# Nanobody changes at a helix and strand surface of PurS

A phenylalanine stands out on a strand of the target, the bacterial phosphoribosylformylglycinamidine synthase subunit PurS. The site around it spans helix and strand, mixing hydrophobic side chains with glutamates.

Target sequence: MFEVKITINLKPTVNNPEGLTIKSSLESLGFSNLNSVRVGKNIIVKIDSDDKNEVILQVEEMCSKLLANPIIEQYEFDINQI

Starting nanobody (VHH) sequence: QVQLVESGGGLVQPGGSLRLSCAASGFTVEDAIMNWYRQVPGQGLEWVTSILLQGQEIYADSVKGRFTVSRDNPKSTVSLQMNSLKPEDTGVYYCMAYEVGDRRTEHWGQGTQVTVSS

Predicted structure:
């Protein structure tokens, strides 16, 4: 069995409205030295397989078909056997 | 017509280095997952490394820290830099392109022999 941790973020050139809102709120609380705040997604998938390469191909299809929009988002994933 | 052609194999001493190349034609390399496999005679294929659609590199545990995969999109090539080679790295190395999408098609090269021996 494999645990796959998928990190999905907006590309650096794309505005992150949630991050801007959080930055504003943190500044209101007194955290005044912030350069930037950005928010992304962490998706954890457990896959019942003993073939790491098969898992790699499968997760790429998940990202391509559903989990990420490759026009505005970038992603990476880590695969650990559990 | 899709073609993958591996080159750069040869005989090298333990601890040595080789650089394999995979020339691709008939598709856009950045639109496919590019993979390296190897086969030891009398054994099954072993996955070695992949370079993913967005450029992330993933390695088998047996080659981490010694092998580096790279992609040159303008030249339509994928390379495998193999350092600190061991006798157990001996085998036929295959390039494989996996096209994500409607057909989910695998394309295989002919392989190139790597021999690590005194």

All structures and effects on binding described here are computed, not measured. Each step alters the best design so far, called the parent, and is compared with it. Residues are numbered sequentially along each chain, not by an antibody scheme.

## Step 1: N to I at position 35

Changing N to I at position 35, in CDR1, leaves the design level with the parent by the score. The starting nanobody has no reliable placement on the target, and the new isoleucine only grazes target N53 and L57. The change is not kept.

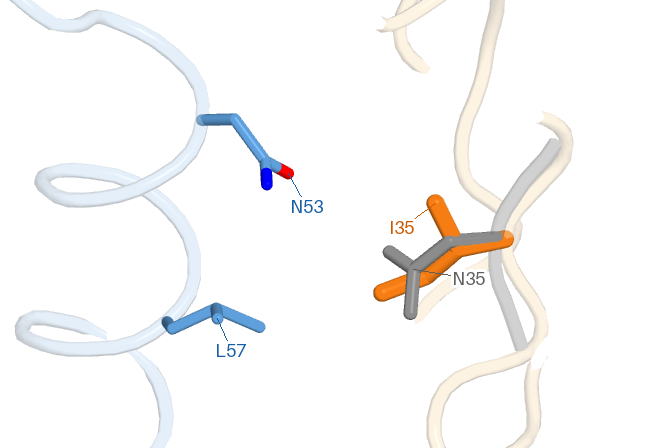
N to I at position 35, with the old side chain gray, the new one orange, and target N53 and L57 blue. Each close-up shows one of several predicted models, with close polar atoms joined by dashes; the text goes by what most predictions agree on, which may be fewer bonds.

## Step 2: L to R at position 52, R to Y at position 104

Together, L to R at position 52 in CDR2 and R to Y at position 104 in CDR3 are inferior by the score. Neither parent nor variant is placed reliably, so contacts cannot explain the decline. Both changes are dropped.

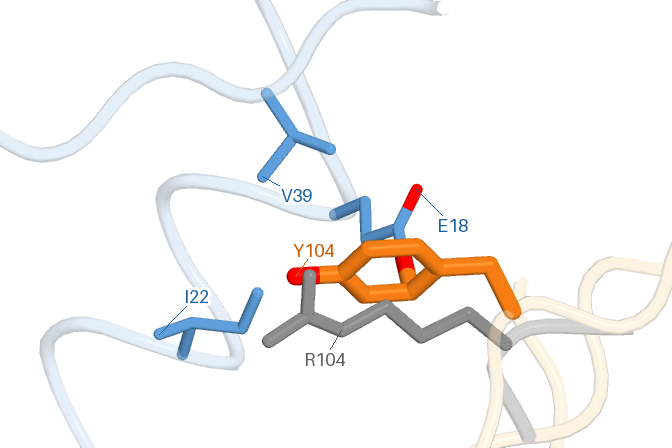
R to Y at position 104 near target E18, I22 and V39, with the old binder laid onto the new pose.

## Step 3: I to L at position 33, L to F at position 53

The variant with I to L at position 33 in CDR1 and L to F at position 53 in CDR2 is inferior by the score. Both side chains stay hydrophobic while changing shape, but the pose remains uncertain and neither can be singled out. The parent stays.

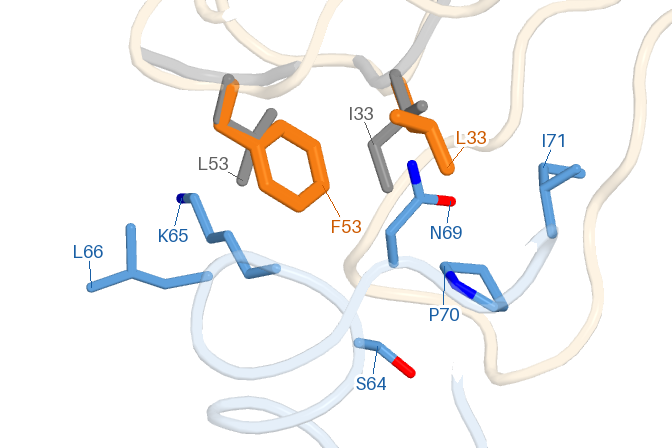
I to L at position 33 and L to F at position 53 near target S64, K65, L66 and P70, with the old binder laid onto the new pose.

## Step 4: L to I at position 53

L to I at position 53 makes no real difference by the score. Moving the branch point of this CDR2 side chain leaves the nanobody without a settled pose, and leucine is retained.

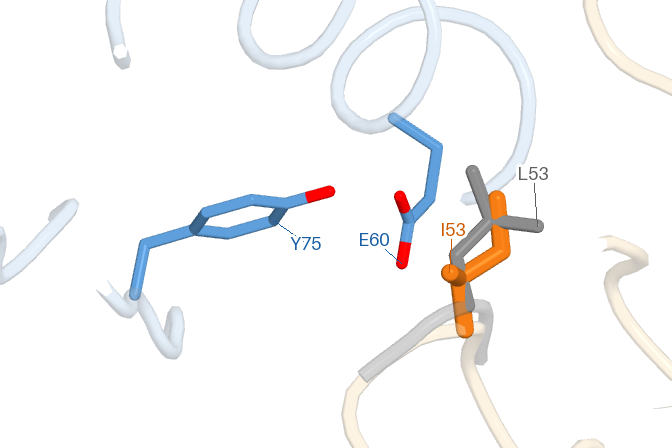
L to I at position 53, with target E60 and Y75.

## Step 5: Y to K at position 98

With Y to K at position 98, in CDR3, the design is inferior by the score. A flexible, charged chain replaces an aromatic ring, but neither design has a dependable interface from which to read a cause. Tyrosine stays.

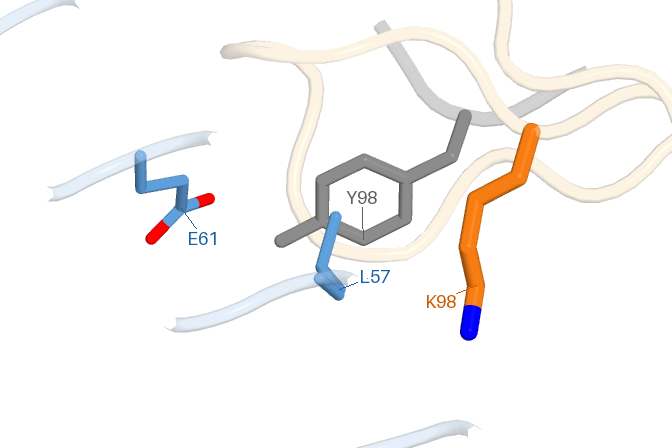
Y to K at position 98, with target L57 and E61.

## Step 6: E to K at position 106

E to K at position 106, in CDR3, is superior by the score. Where the parent has no clear placement, the variant docks with its new lysine in a salt bridge to target E54. The site is rich in glutamates, so reversing the charge plausibly turns repulsion into attraction. This design becomes the parent.

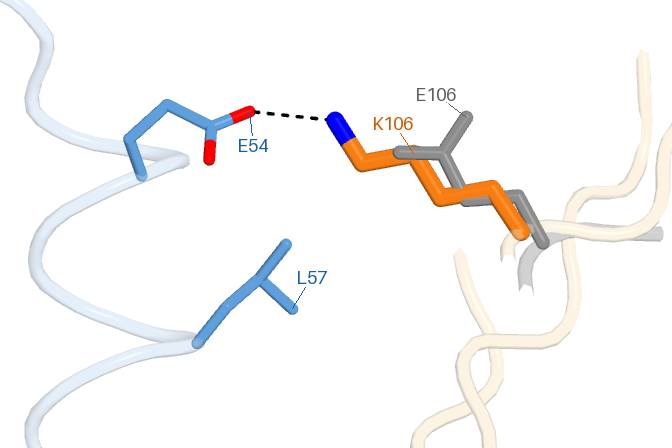
E to K at position 106, with target E54 and L57.

## Step 7: V to I at position 100

Changing V to I at position 100, in CDR3, gives a design superior by the score. Valine rests against target E61, while isoleucine reaches both E60 and E61. Binder L52 also comes to lie against target E60. The extra carbon probably improves the fit against the nonpolar stems of these glutamates, and the change is carried forward.

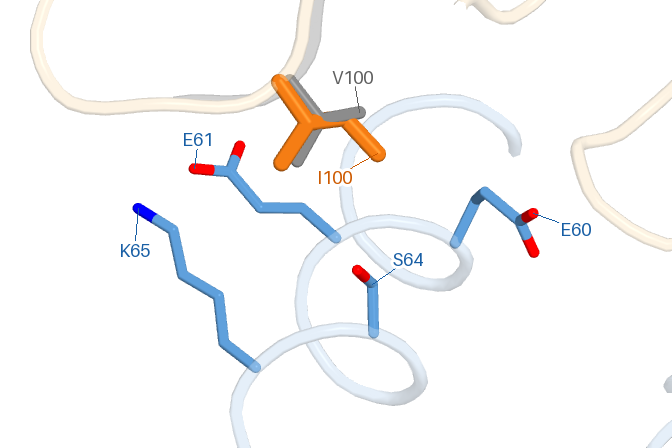
V to I at position 100, with target E60, E61, S64 and K65.

## Step 8: G to E at position 101, K to I at position 106

Pairing G to E at position 101 with K to I at position 106, both in CDR3, is far inferior by the score. In the parent, the glycine skims target E61 and K65 and the lysine pairs with target E54. The variant has no reliable pose. Losing the salt bridge and adding an acid near target E61 could each contribute. Neither change is kept.

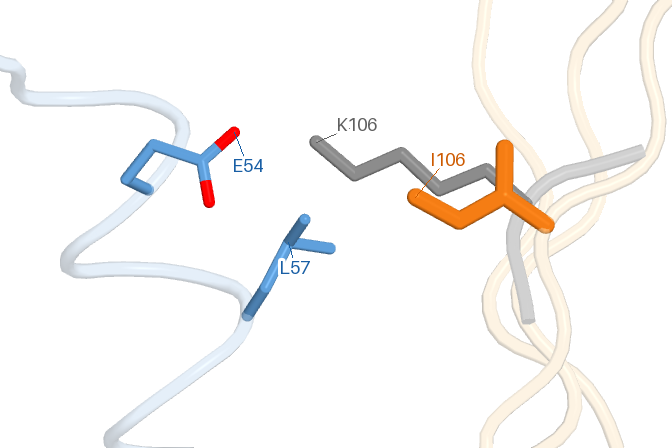
K to I at position 106 near target E54 and L57, with the variant laid onto the parent's pose.

## Step 9: R to G at position 104, K to I at position 106

R to G at position 104 together with K to I at position 106 leaves the design far inferior by the score. The arginine lies against target E61 and forms a salt bridge with it, though close to the like charge of target K65. Glycine hardly reaches that glutamate, and isoleucine loses the link to target E54 without a lasting replacement. Stripping positive charge from CDR3 likely matters, but the share of each change is unknown. The parent stays.

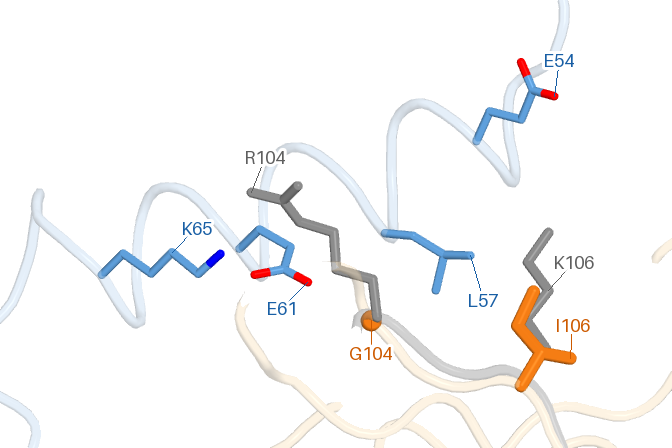
R to G at position 104 and K to I at position 106, with target E54, L57, E61 and K65.

## Step 10: S to V at position 50, Q to I at position 56

In CDR2, S to V at position 50 plus Q to I at position 56 is far inferior by the score. The parent's serine only brushes target I56, while its glutamine lies along target E76 and hydrogen-bonds to the backbone of target F77. The variant loses its defined pose and is discarded. Isoleucine's side chain cannot hydrogen-bond, which may explain the loss, although the valine could also be responsible.

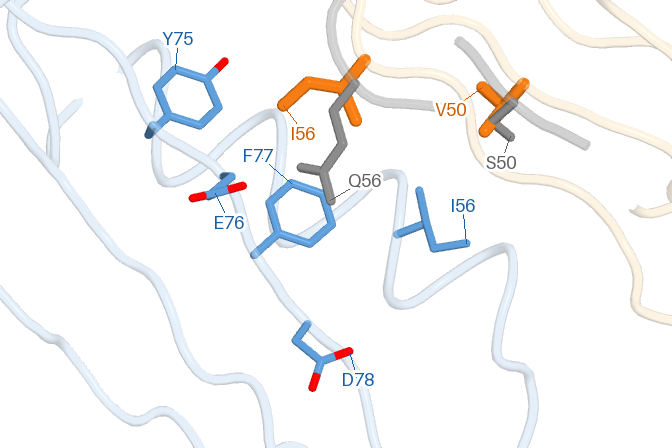
S to V at position 50 and Q to I at position 56, with target I56, E76 and F77.

## Step 11: I to F at position 58, E to L at position 99

Combining I to F at position 58 in CDR2 with E to L at position 99 in CDR3 is superior by the score. The ring keeps isoleucine's contacts with target I56 and F77 and extends to I79. Binder L52 gains contact with target I56, while binder Q54 parts from target Q74. Position 99 makes no lasting contact in either form.

Fuller coverage of the hydrophobic patch is a likely reason, though removing a negative charge could also help against an acidic site. Both changes enter the parent.

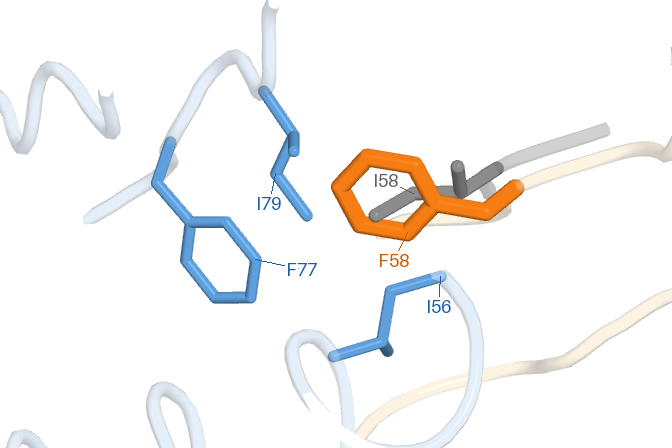
I to F at position 58, with target I56, F77 and I79.

## Step 12: T to A at position 28

T to A at position 28, in CDR1, roughly ties with the parent by the score. Neither side chain engages the target consistently, which fits the lack of effect. Threonine stays.

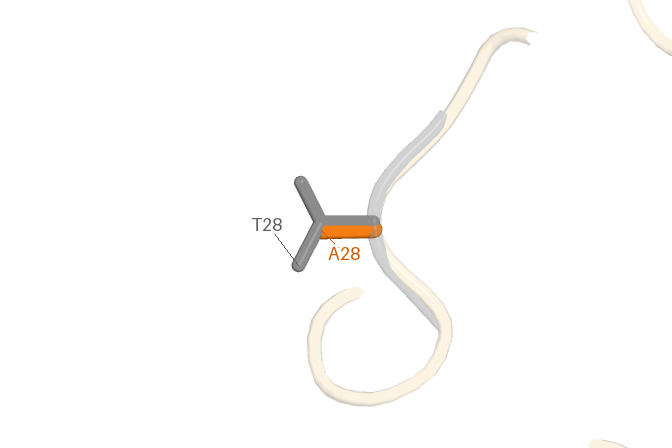
T to A at position 28, with no target residue close enough to draw.

## Step 13: E to K at position 57

After E to K at position 57, in CDR2, the score is essentially unchanged. Neither residue holds a contact with the target, which suggests that added positive charge does little without a partner. The change is not kept.

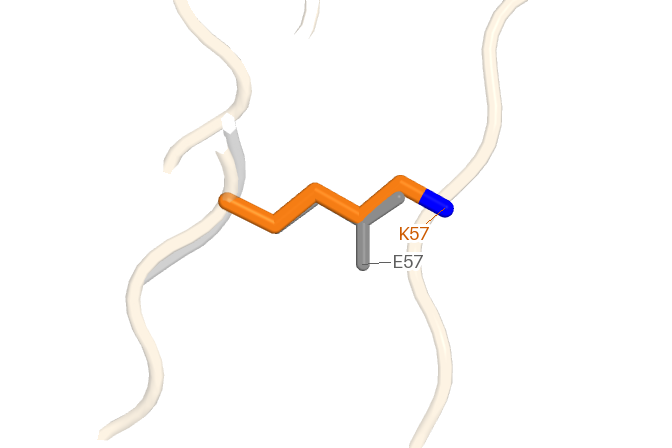
E to K at position 57, with no target residue near enough to show.

## Step 14: R to G at position 103

R to G at position 103 is neither superior nor inferior by the score. This CDR3 arginine has no stable partner on the target, and neither does glycine, so little appears to be lost. The parent keeps arginine.

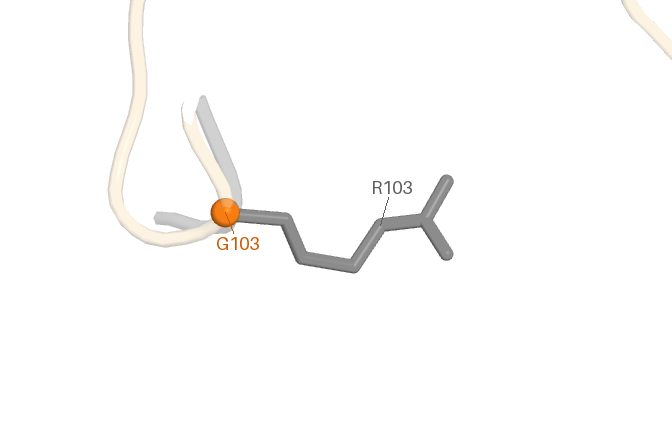
R to G at position 103, with no target residue within drawing range.

## Step 15: F to I at position 58

Reverting F to I at position 58 is inferior by the score. Isoleucine still meets target I56 and F77 but falls short of I79. Binder L52 loses target I56, and binder Q54 regains target Q74. Because binder L99 remains, this step isolates a benefit of the phenylalanine, probably its wider reach across the hydrophobic patch. Phenylalanine is retained.

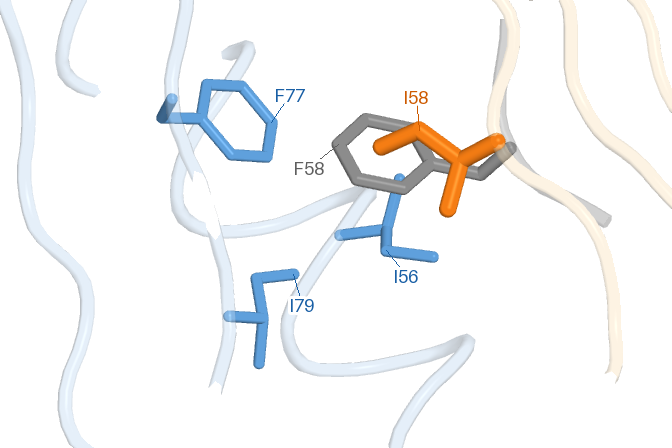
F to I at position 58, with target I56, F77 and I79.

## Step 16: Q to S at position 54, K to M at position 106

A design carrying Q to S at position 54 in CDR2 and K to M at position 106 in CDR3 is far inferior by the score. The parent's glutamine hydrogen-bonds to the backbone of target E73 and Y75 and rests on Y75, while its lysine pairs with target E54. The variant cannot be placed reliably. Serine is probably too short and methionine has no charge, so either could account for the loss. Both are dropped.

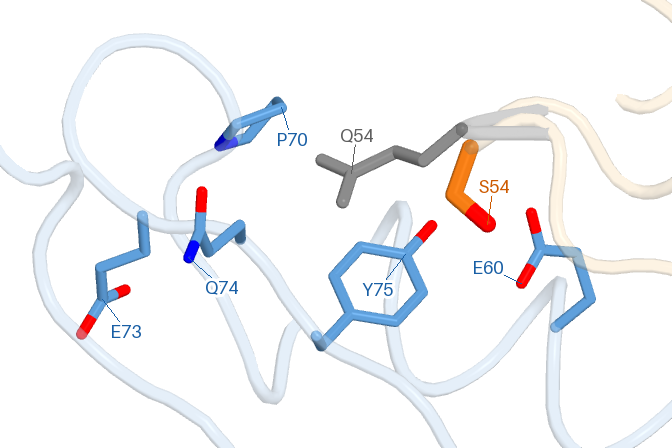
Q to S at position 54 near target E73, Q74 and Y75, with the variant laid onto the parent's pose.

## Step 17: R to Y at position 104

On its own, R to Y at position 104 is about equal to the parent by the score. Tyrosine makes no persistent contact, giving up arginine's packing and salt bridge with target E61 but also ending its closeness to target K65. These effects may offset each other. The result points toward position 106 as the main cause in step 9, although glycine at 104 could carry its own cost. Arginine stays.

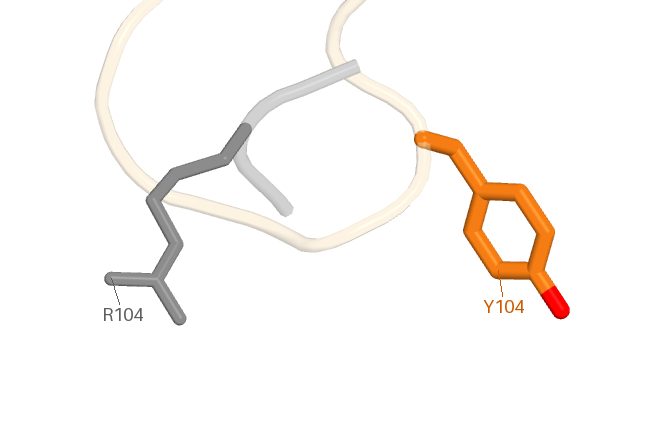
R to Y at position 104, with the old binder laid onto the new pose and no target residue close enough to draw.

## Step 18: I to Q at position 33

I to Q at position 33, in CDR1, proves inferior by the score. Isoleucine sits against target L57 and E60, whereas glutamine keeps the L57 contact and hydrogen-bonds to E60. Binder L52 also loses target I56, while binder Q54 picks up target Q74. The new hydrogen bond apparently does not repay the lost nonpolar packing, and the parent stays.

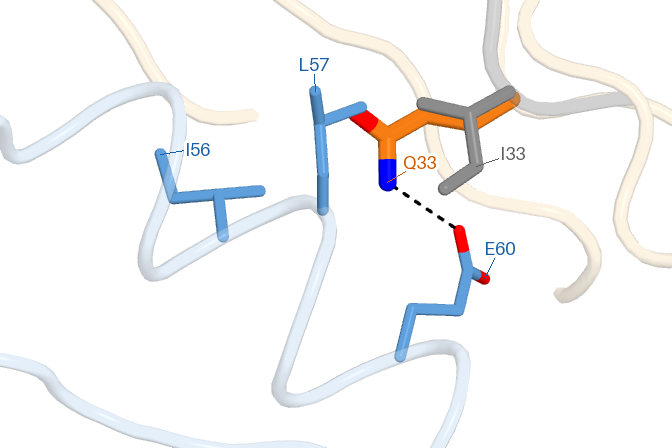
I to Q at position 33, with target I56, L57 and E60.

## Step 19: Q to N at position 54

Shortening Q to N at position 54 makes the design far inferior by the score. Asparagine keeps the hydrogen bond to the backbone of target Y75, but loses the bond to target E73 and the packing against Y75. The backbone hydrogen bond from neighbouring binder L53 to target E60 also disappears. Both side chains end in an amide, so reach seems to be what matters. Glutamine is retained.

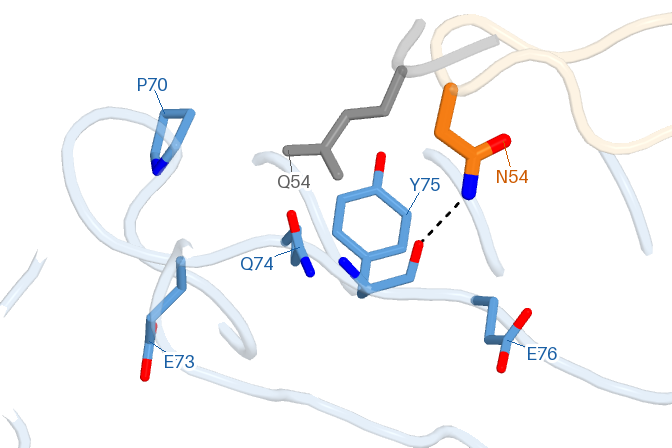
Q to N at position 54, with target P70, E73, Q74, Y75 and E76.

## The final design

The best design is the one made in step 11, which is far superior to the start by the score and has a confidently predicted interface. It carries I to F at position 58, E to L at position 99, V to I at position 100 and E to K at position 106.

Final sequence: QVQLVESGGGLVQPGGSLRLSCAASGFTVEDAIMNWYRQVPGQGLEWVTSILLQGQEFYADSVKGRFTVSRDNPKSTVSLQMNSLKPEDTGVYYCMAYLIGDRRTKHWGQGTQVTVSS

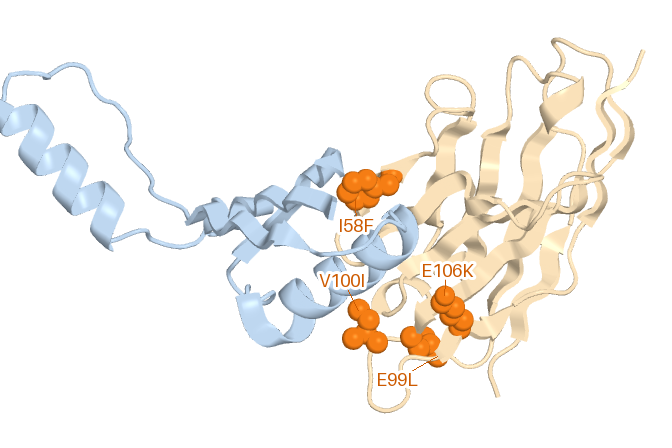
The whole final complex, with the target pale blue, the binder pale orange, and side chains that differ from the start as orange spheres.

## What this target wants from a binder

Along the target's helix, the predictions favor lysine at binder position 106, paired with target E54, and nonpolar packing nearby: isoleucine at 33 against target L57 and E60, and isoleucine at 100, which in the final model rests on target E61. Binder Y98 lies on target L57 and hydrogen-bonds to E61. From the framework, binder Y37 hydrogen-bonds to target N53 and binder W47 covers target N53 and I56, though no step tests either.

Along the strand, they favor glutamine at binder position 54, long enough to reach the backbone of target E73 and Y75, and probably glutamine at 56 for the backbone of target F77. Phenylalanine at 58 suits the hydrophobic patch of target I56, F77 and I79, supported by binder L52.

The predictions argue against shortening the side chain at binder position 54, shrinking it at 58 or making it polar at 33. Replacing binder K106 or Q56 also looks costly, though those losses come from paired changes. The changes tried at 28, 57 and 103, which lack steady contacts, offer no predicted gain in binding, and the salt bridge at 104 appears dispensable. Positive charge is favored where it meets a specific target acid, ideally with no like charge beside it.